# Redesigning a minibinder for an archaeal DUF1890 domain-containing protein

Target sequence: MSNPDALLLMGCPEVPVQMSLVLYLSGALRDKGLKVFIAGNPAALNLARVADRKRCYLGRLIELERTIADIVEGRRSFGICFAFAHNDAGITYAATVRALLPEARFFVIIFGRNAEELAGTVDFDAEKIAERAVHNPLGLKKKIDEVLTWAV

Starting minibinder, 93 residues: SDDDYVLTVSIYDEDDNVEEKEIEIDSSDLTVEELIEIAKDEGALDPDFDLGDGGQIIMIGIYDPSEPERWFIIFFKDKDGDEKVLTLRVRRQ

In silico complex, binder last:
């Protein structure tokens, strides 16, 4: 891919399943040489900072609305995006960012109690990774590992 | 008990099975290595568990700043090569 910048889009804050996978994925992408950006609302960013206190895993943290504005104004672009979603709002944000990054390789990581139903609502061009993963991140981690092996 | 904190040790597998144990402890500032040793001593973790053999500490942090609980999330492979998640959570009681 010609743009080595990666965007990880956090949904609403969630107990450690989302955060642990964001940290894991961020660290893995950095190990592959990508420049990683983490977008989230203020609450999600604050949790990320306390979760990665020694700054071992996370890339650069950017407020979600600032990230969208920067893409709209042409100040930022990304070659790959992973959007985390566990509810309709998360899917809506993923759809918005997908539309703004038409050339990016785009993944939606769908988790939570309603993951299968939510995956069925994705009507935009994106690769889907879905697991219920309410308390246990391992199923999603395994699918993320497959993507990292074959697609990144 | 006069202990101020609880360590919760949870081990998840791919099929969403969990083995979990709560252990009373008297400090919130223990290292991940110290918590692992407590878990081994209390029978919550295999006494031969070795973080260095493919264990990967993914998260060290605080879940809720207003009601702090320290979290360590460790992806590891067991003796049979099966992937597991160890979580160590320390909360005030």
């Amino acid at each position: 891919m010609s743009n080595p910048d990666a965007l990880l889009l956090m949904g609403c804050p969630e107990v450690p399943v989302q955060m642990s996978l964001v940290l894991y994925l961020s660290g893995a992408l950095r190990d592959k040489g990508l420049k990683v950006f983490i977008a989230g609302n203020p609450a999600a960013l604050n949790l990320a900072r306390v979760a990665d206190r020694k700054r071992c895993y996370l890339g650069r943290l950017i407020e979600l609305e600032r990230t969208i504005a920067d893409i709209v104004e042409g100040r930022r672009s990304f070659g790959i995006c992973f959007a985390f979603a566990h509810n309709d709002a998360g899917i809506t944000y993923a759809a918005t960012v997908r539309a703004l990054l038409p050339e990016a390789r785009f993944f939606v990581i769908i988790f939570g109690r309603n993951a299968e139903e939510l995956a069925g609502t994705v009507d935009f061009d994106a690769e889907k990774i879905a697991e219920r993963a309410v308390h246990n991140p391992l199923g999603l981690k395994k699918k993320i590992d497959e993507v990292l092996t074959w697609a990144v | 008990s006069d202990d101020d904190y609880v360590l919760t040790v949870s081990i998840y597998d791919e099929d969403d099975n969990v083995e979990e144990k709560e252990i009373e402890i008297d400090s919130s500032d223990l290292t991940v290595e110290e918590l692992i040793e407590i878990a081994k001593d209390e029978g919550a973790l295999d006494p031969d568990f070795d973080l260095g053999d493919g264990g990967q500490i993914i998260m060290i942090g605080i879940y809720d700043p207003s009601e702090p609980e320290r979290w360590f999330i460790i992806f590891f492979k067991d003796k049979d090569g099966d992937e597991k998640v160890l979580t160590l959570r320390v909360r005030r009681q």

The site on this DUF1890 domain-containing protein spans three largely helical stretches: Val15 to Tyr24, Asn46 to Tyr57 and His135 to Lys142. The binder meets them with its strands and loops. All structures and changes in binding here are computed from predicted interfaces, not measured.

Each trial mutates the working design, the best so far, and its mutations are kept only if the variant ranks better.

## Trial 1

Q: What does I60V + T87I do?

A: Predicted binding is improved, and both mutations are kept. In strand 3, Ile60 only grazes the target, whereas Val60 makes a backbone hydrogen bond to target Tyr57. Ile87 adds a faint contact with target His135. Either could contribute.

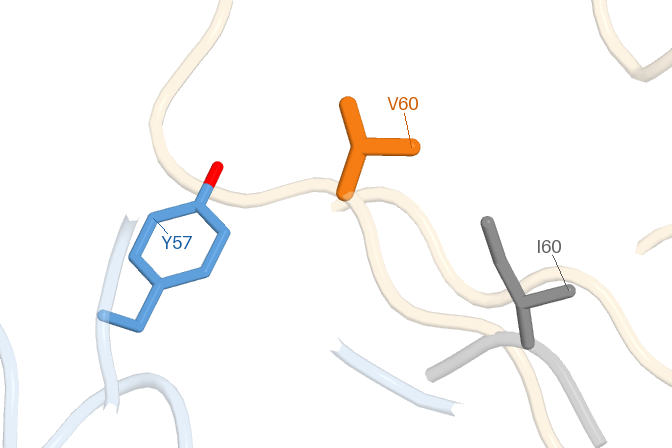
I60V beside target Tyr57, overlaid on the new pose, with the old side chain gray, the new orange and the target blue. These views use one predicted model apiece and draw its polar contacts as dashes; the text goes by what most predictions agree on, which may be fewer bonds.

## Trial 2

Q: How does Y12I + D16T + F75N fare?

A: It ranks far worse. In the working design, Tyr12 and Asp16 hold target Asn136, while Phe75 in strand 4 sits among target Ser20, Leu21, Tyr24, Pro137 and Lys141. The variant cannot be placed reliably, but a small polar asparagine plausibly fills that space poorly.

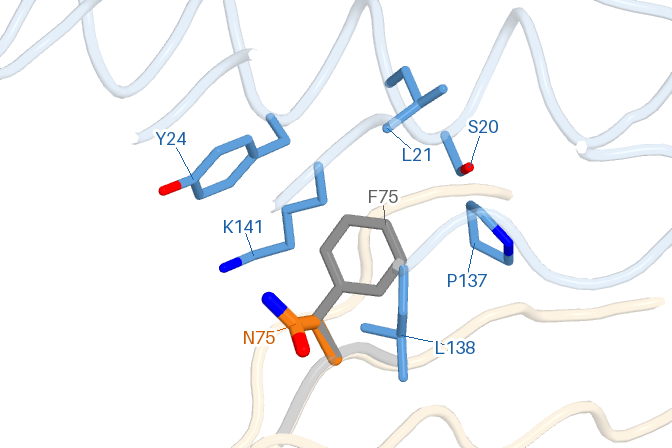
F75N overlaid on the earlier pose, near target Leu21, Tyr24 and Pro137.

## Trial 3

Q: What comes of Y12R + E14R + M59V?

A: Predicted binding is greatly reduced. Arg12 still meets target Asn136, but Arg14 brings positive charge beside target Lys142, probably repelling it. Shortening Met59 trades target Ser20, Leu23, Tyr24 and Tyr57 for Arg53, and binder Phe75 loses target Tyr24.

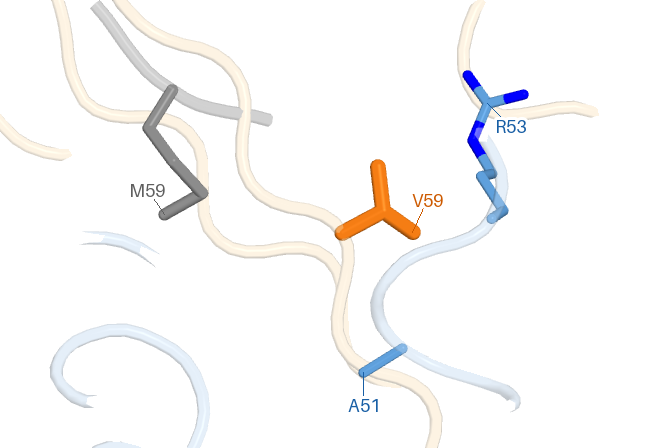
M59V overlaid on the new pose, with target Ala51 and Arg53.

## Trial 4

Q: Does I58V + W71V + V85L help or hurt?

A: It is expected to hurt. Trp71 in strand 4 covers target Pro16, which valine seems too short to reach. Position 58 moves from target Tyr24 to Ser20 and Leu23, while binder Leu85 keeps its contacts and adds target Asn136.

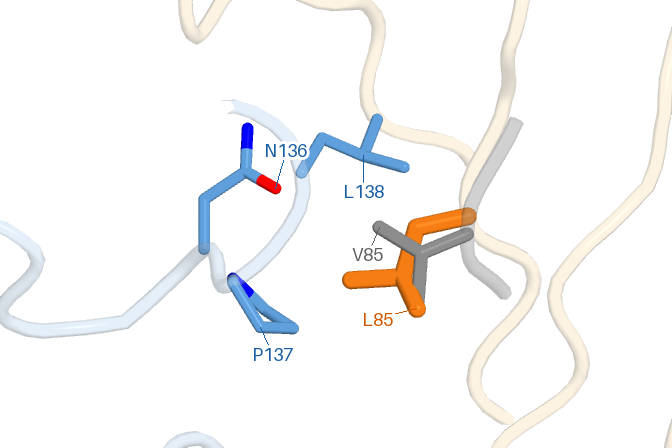
V85L with target Asn136, Pro137 and Leu138.

## Trial 5

Q: What about I58V + I87V?

A: The variant is predicted to bind worse. Each side chain loses just one carbon, yet the binder shifts. Position 58 leaves target Tyr24 for Arg53, and binder Phe75 also loses that tyrosine. A new salt bridge from Glu33 to target Arg53 apparently does not compensate.

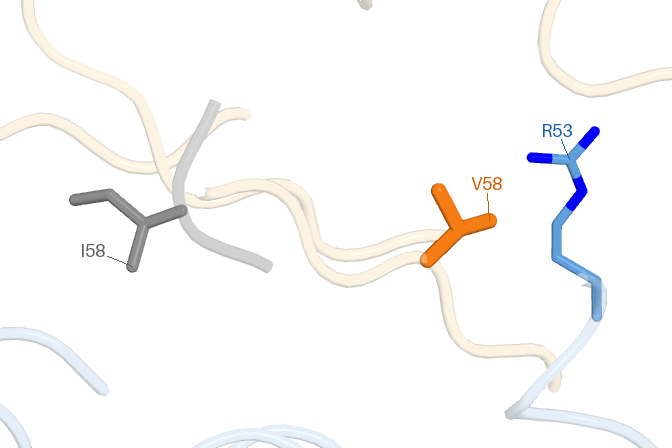
I58V overlaid on the new pose, beside target Arg53.

## Trial 6

Q: How does I62M + F75Y + K84Y compare?

A: It ranks worse. The backbone hydrogen bond with target Ala51 passes from loop residue 62 to Val60. Tyr75 hydrogen-bonds to target Ser20 but gives up target Leu21 and Tyr24, suggesting that its hydroxyl repositions the ring. Position 84 remains marginal.

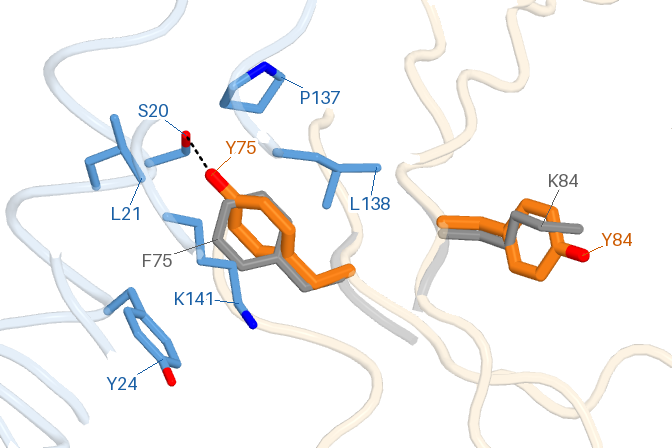
F75Y + K84Y with target Ser20, Tyr24 and Leu138.

## Trial 7

Q: What is the effect of D53M + Q56F?

A: Predicted binding is essentially unchanged, and neither mutation is kept. Binder loop position 53 has no stable contact before or after. Replacing Gln56 brings only a glancing contact with target Tyr57, so the added hydrophobic surface probably goes unused.

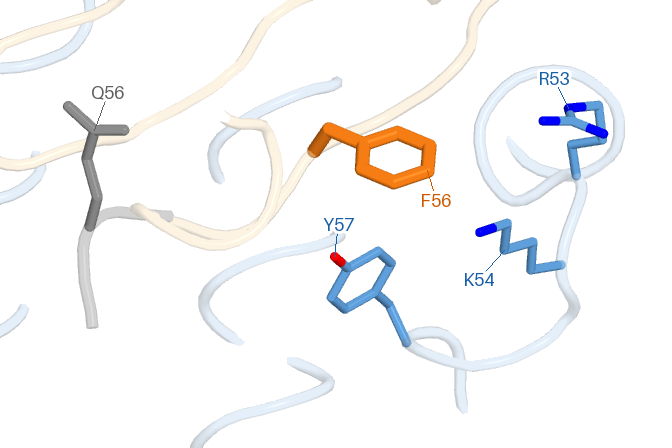
Q56F overlaid on the new pose, with target Arg53, Lys54 and Tyr57.

## Trial 8

Q: What happens with E14L + G55E + Q56F?

A: This variant is predicted to bind better and becomes the working design. Leu14 rests against target Leu138 and Lys142, which glutamate only brushed; leucine plausibly suits their hydrocarbon portions. Strand 3 also engages: Glu55 meets target Tyr24, the Phe56 backbone hydrogen-bonds to target Tyr57, and Ile57 gains target Leu23, Tyr24 and Tyr57. The gain comes despite losing the salt bridge from Glu83 to target Lys141, and cannot be assigned to one mutation.

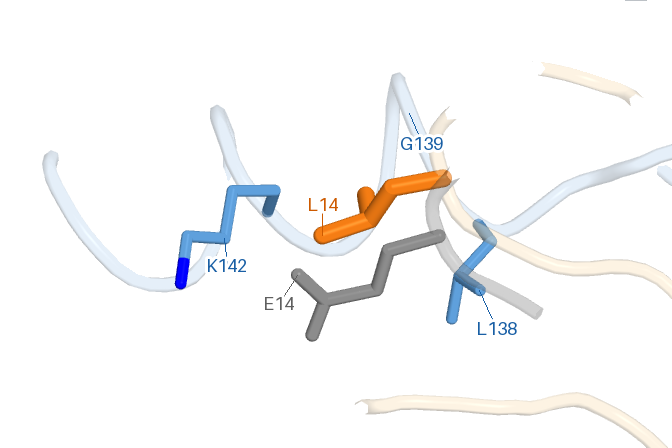
E14L with target Leu138, Gly139 and Lys142.

## Trial 9

Q: Where does Y12I + L14V + I57T rank?

A: It ranks worse. Each smaller side chain covers less: Ile12 loses target His135, Val14 loses target Lys142, and Thr57 retains only a light touch on target Tyr57. Their separate costs are unknown.

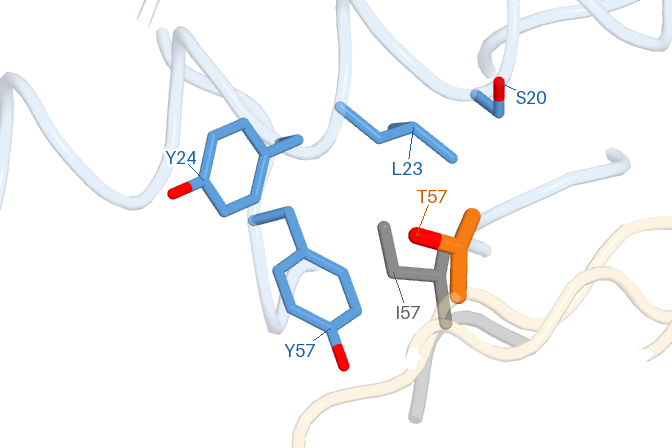
I57T with target Leu23, Tyr24 and Tyr57.

## Trial 10

Q: What does S28I + I57A + M59D do?

A: Predicted binding is improved, and all three mutations carry forward. Ala57 and Asp59 surrender most of their predecessors' packing, including target Leu23, while binder position 28 stays off the interface. However, Phe56 exchanges its backbone hydrogen bond for packing against target Leu23, Tyr24 and Tyr57. Smaller neighbors may let its ring settle there, though no mutation is tested alone.

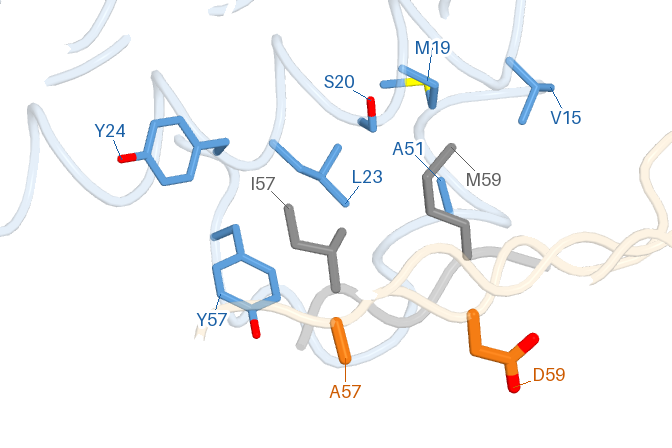
M59D + I57A with target Leu23, Tyr24, Ala51 and Tyr57.

## Trial 11

Q: Does L14E + Y63V + F75L help or hurt?

A: The combination is expected to hurt. Glu14 loses packing with target Lys142 despite their opposite charges, and Val63 loses target Val50. Where Phe75 spans target Leu21, Tyr24, Pro137, Leu138 and Lys141, leucine reaches only the lysine. Thinner packing is the likely cause.

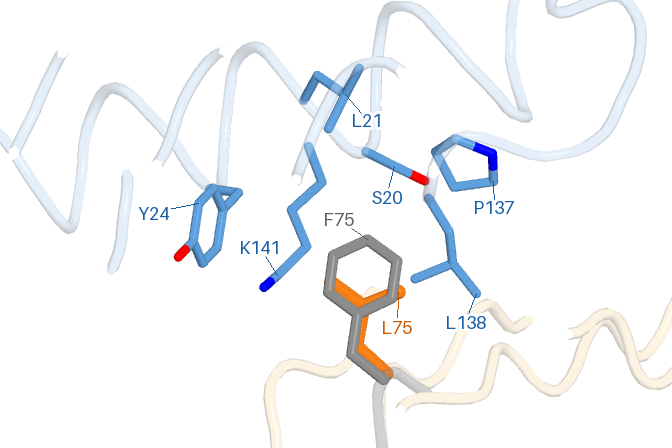
F75L with target Leu21, Tyr24, Pro137 and Lys141.

## Trial 12

Q: How does D16H + F75I fare?

A: Predicted binding is sharply reduced. No dependable pose emerges, so the fate of the hydrogen bond from position 16 to target Asn136 is unknown. Branched isoleucine may be a poor substitute for the flat Phe75 ring between target helices.

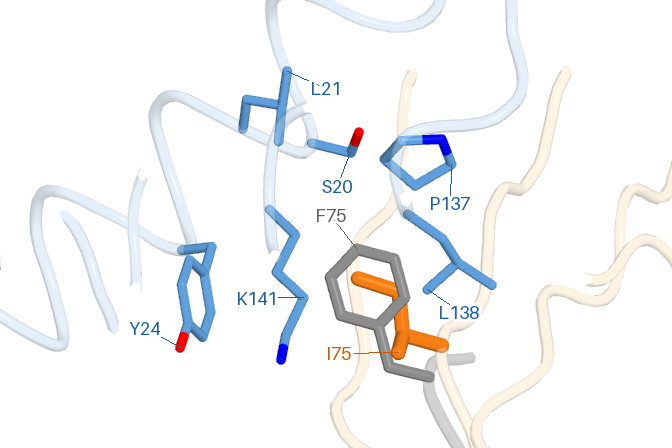
F75I with target Leu21, Tyr24, Pro137 and Lys141.

## Trial 13

Q: What follows from V60G + I62R?

A: The design is predicted to bind worse. Removing the Val60 side chain loosens packing with target Ala51, and Arg62 loses isoleucine's light contacts. The backbone bond from Gly61 to target Val50 gives way to one from Asp59 to target Ala51. Glycine's flexibility may unsettle this segment.

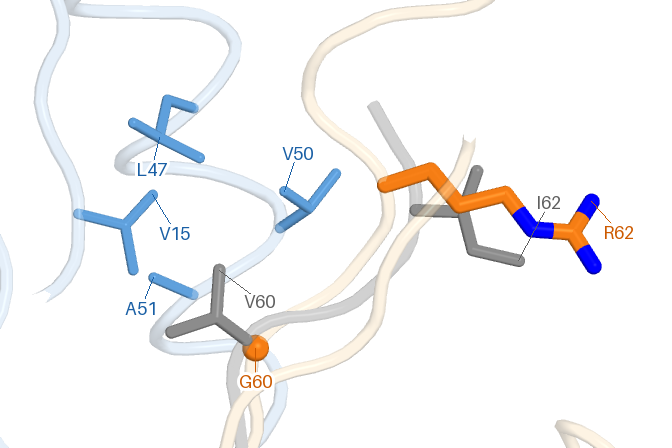
V60G + I62R with target Leu47, Val50 and Ala51.

## Trial 14

Q: What about D59F + F75K?

A: It ranks far worse. The variant has no trustworthy pose. Lys75 would put a charge in the largely nonpolar space Phe75 fills, beside target Lys141, which seems unfavorable. Phe59 also adds bulk where aspartate only skims target Val50 and Ala51.

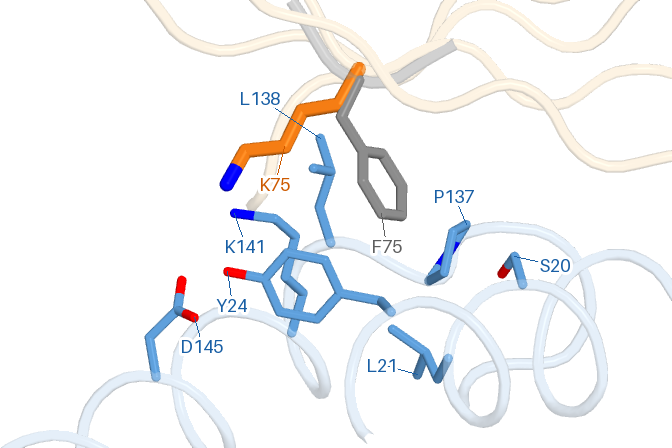
F75K overlaid on the earlier pose, with target Tyr24, Lys141 and Asp145.

## Trial 15

Q: How does L14M + D16H + W71Y compare?

A: Predicted binding is reduced. Met14 preserves leucine's contacts, and His16 still hydrogen-bonds to target Asn136. Tyr71 keeps target Val15 but loses target Pro16, making the smaller ring a plausible cause. The backbone bond from Gly61 to target Val50 also disappears.

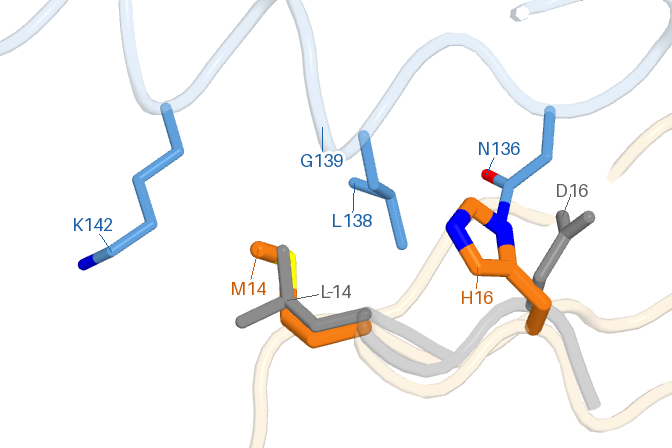
L14M + D16H with target Asn136, Leu138 and Lys142.

## Trial 16

Q: What comes of F56E + I58V + I73V?

A: These mutations are expected to hurt. Glu56 keeps target Tyr24 but loses target Leu23 and Tyr57, and Val73 loses target Pro16. Val58 holds the same partners, while Phe75 parts from target Leu21 and Tyr24. Lost hydrophobic coverage probably matters.

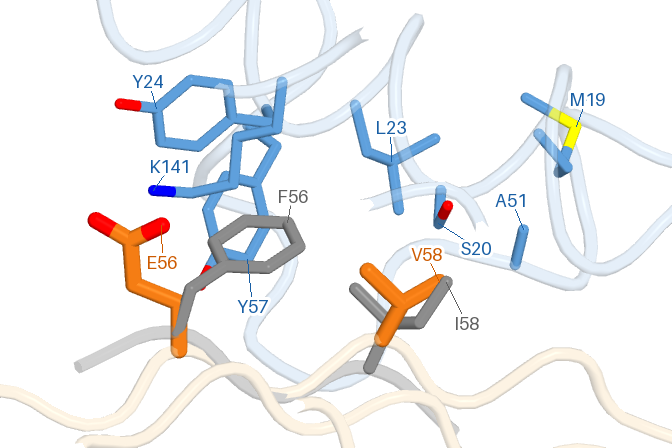
I58V + F56E with target Ser20, Leu23, Tyr24 and Tyr57.

## Trial 17

Q: What happens with V60F + V85W?

A: The variant is predicted to bind far worse. Val60 normally fits against target Ala51, and Val85 in strand 5 against target Pro137 and Leu138. Large rings may crowd these spots, although there is no reliable pose to confirm it.

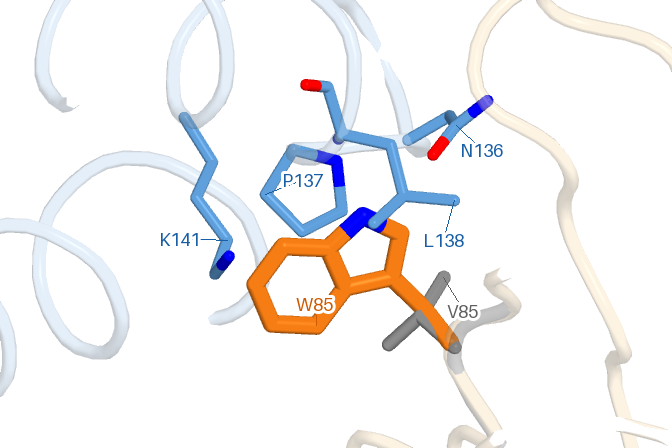
V85W overlaid on the earlier pose, with target Pro137 and Leu138.

## Trial 18

Q: What is the effect of A57I + I58E?

A: It ranks worse. Ile57 gains a backbone hydrogen bond to target Tyr57, and Glu58 bonds to the backbone of target Ser20. Yet glutamate puts charge against target Leu23, probably at a cost in shedding water. Gly61 also loses its bond to target Val50, and Phe75 its packing with target Leu21 and Tyr24.

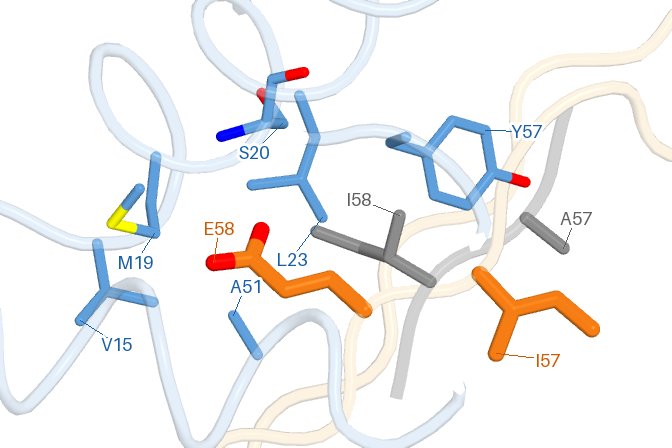
I58E + A57I with target Ser20, Leu23 and Tyr57.

## The final design

The best design comes from trial 10 and carries E14L + S28I + G55E + Q56F + I57A + M59D + I60V + T87I. It ranks far better than the start, with a confidently predicted interface.

Final sequence: SDDDYVLTVSIYDLDDNVEEKEIEIDSIDLTVEELIEIAKDEGALDPDFDLGDGEFAIDVGIYDPSEPERWFIIFFKDKDGDEKVLILRVRRQ

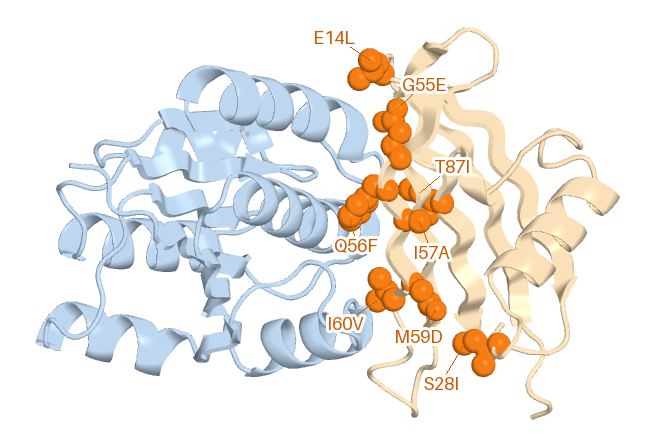
The final complex, with the target pale blue, the binder pale orange and side chains changed from the start as orange spheres.

## What this target wants

The predictions favor broad, closely fitted hydrophobic packing, though combined mutations make each position's preference an inference. Binder Phe75 bridges the target helices bearing Tyr24 and Lys141, and every variant replacing it ranks worse or far worse. Aromatic rings also appear suited to position 56, against target Leu23, Tyr24 and Tyr57, and position 63, against target Leu47 and Val50. Tryptophan is favored at 71, over target Val15 and Pro16.

Around these rings, the predictions favor aliphatic side chains at binder Leu14, Ile58 and Ile73, and compact valines at 60 and 85. Tyr12 packs against target Asn136, which hydrogen-bonds with binder Asp16 and the Asp13 backbone, while Gly61 pairs with the backbone of target Val50.

They disfavor charge at binder positions 14, 56, 58 and 75, smaller side chains at 71, and bulky rings at 60 and 85 together. An added hydrogen bond or salt bridge should not be expected to make up for lost packing.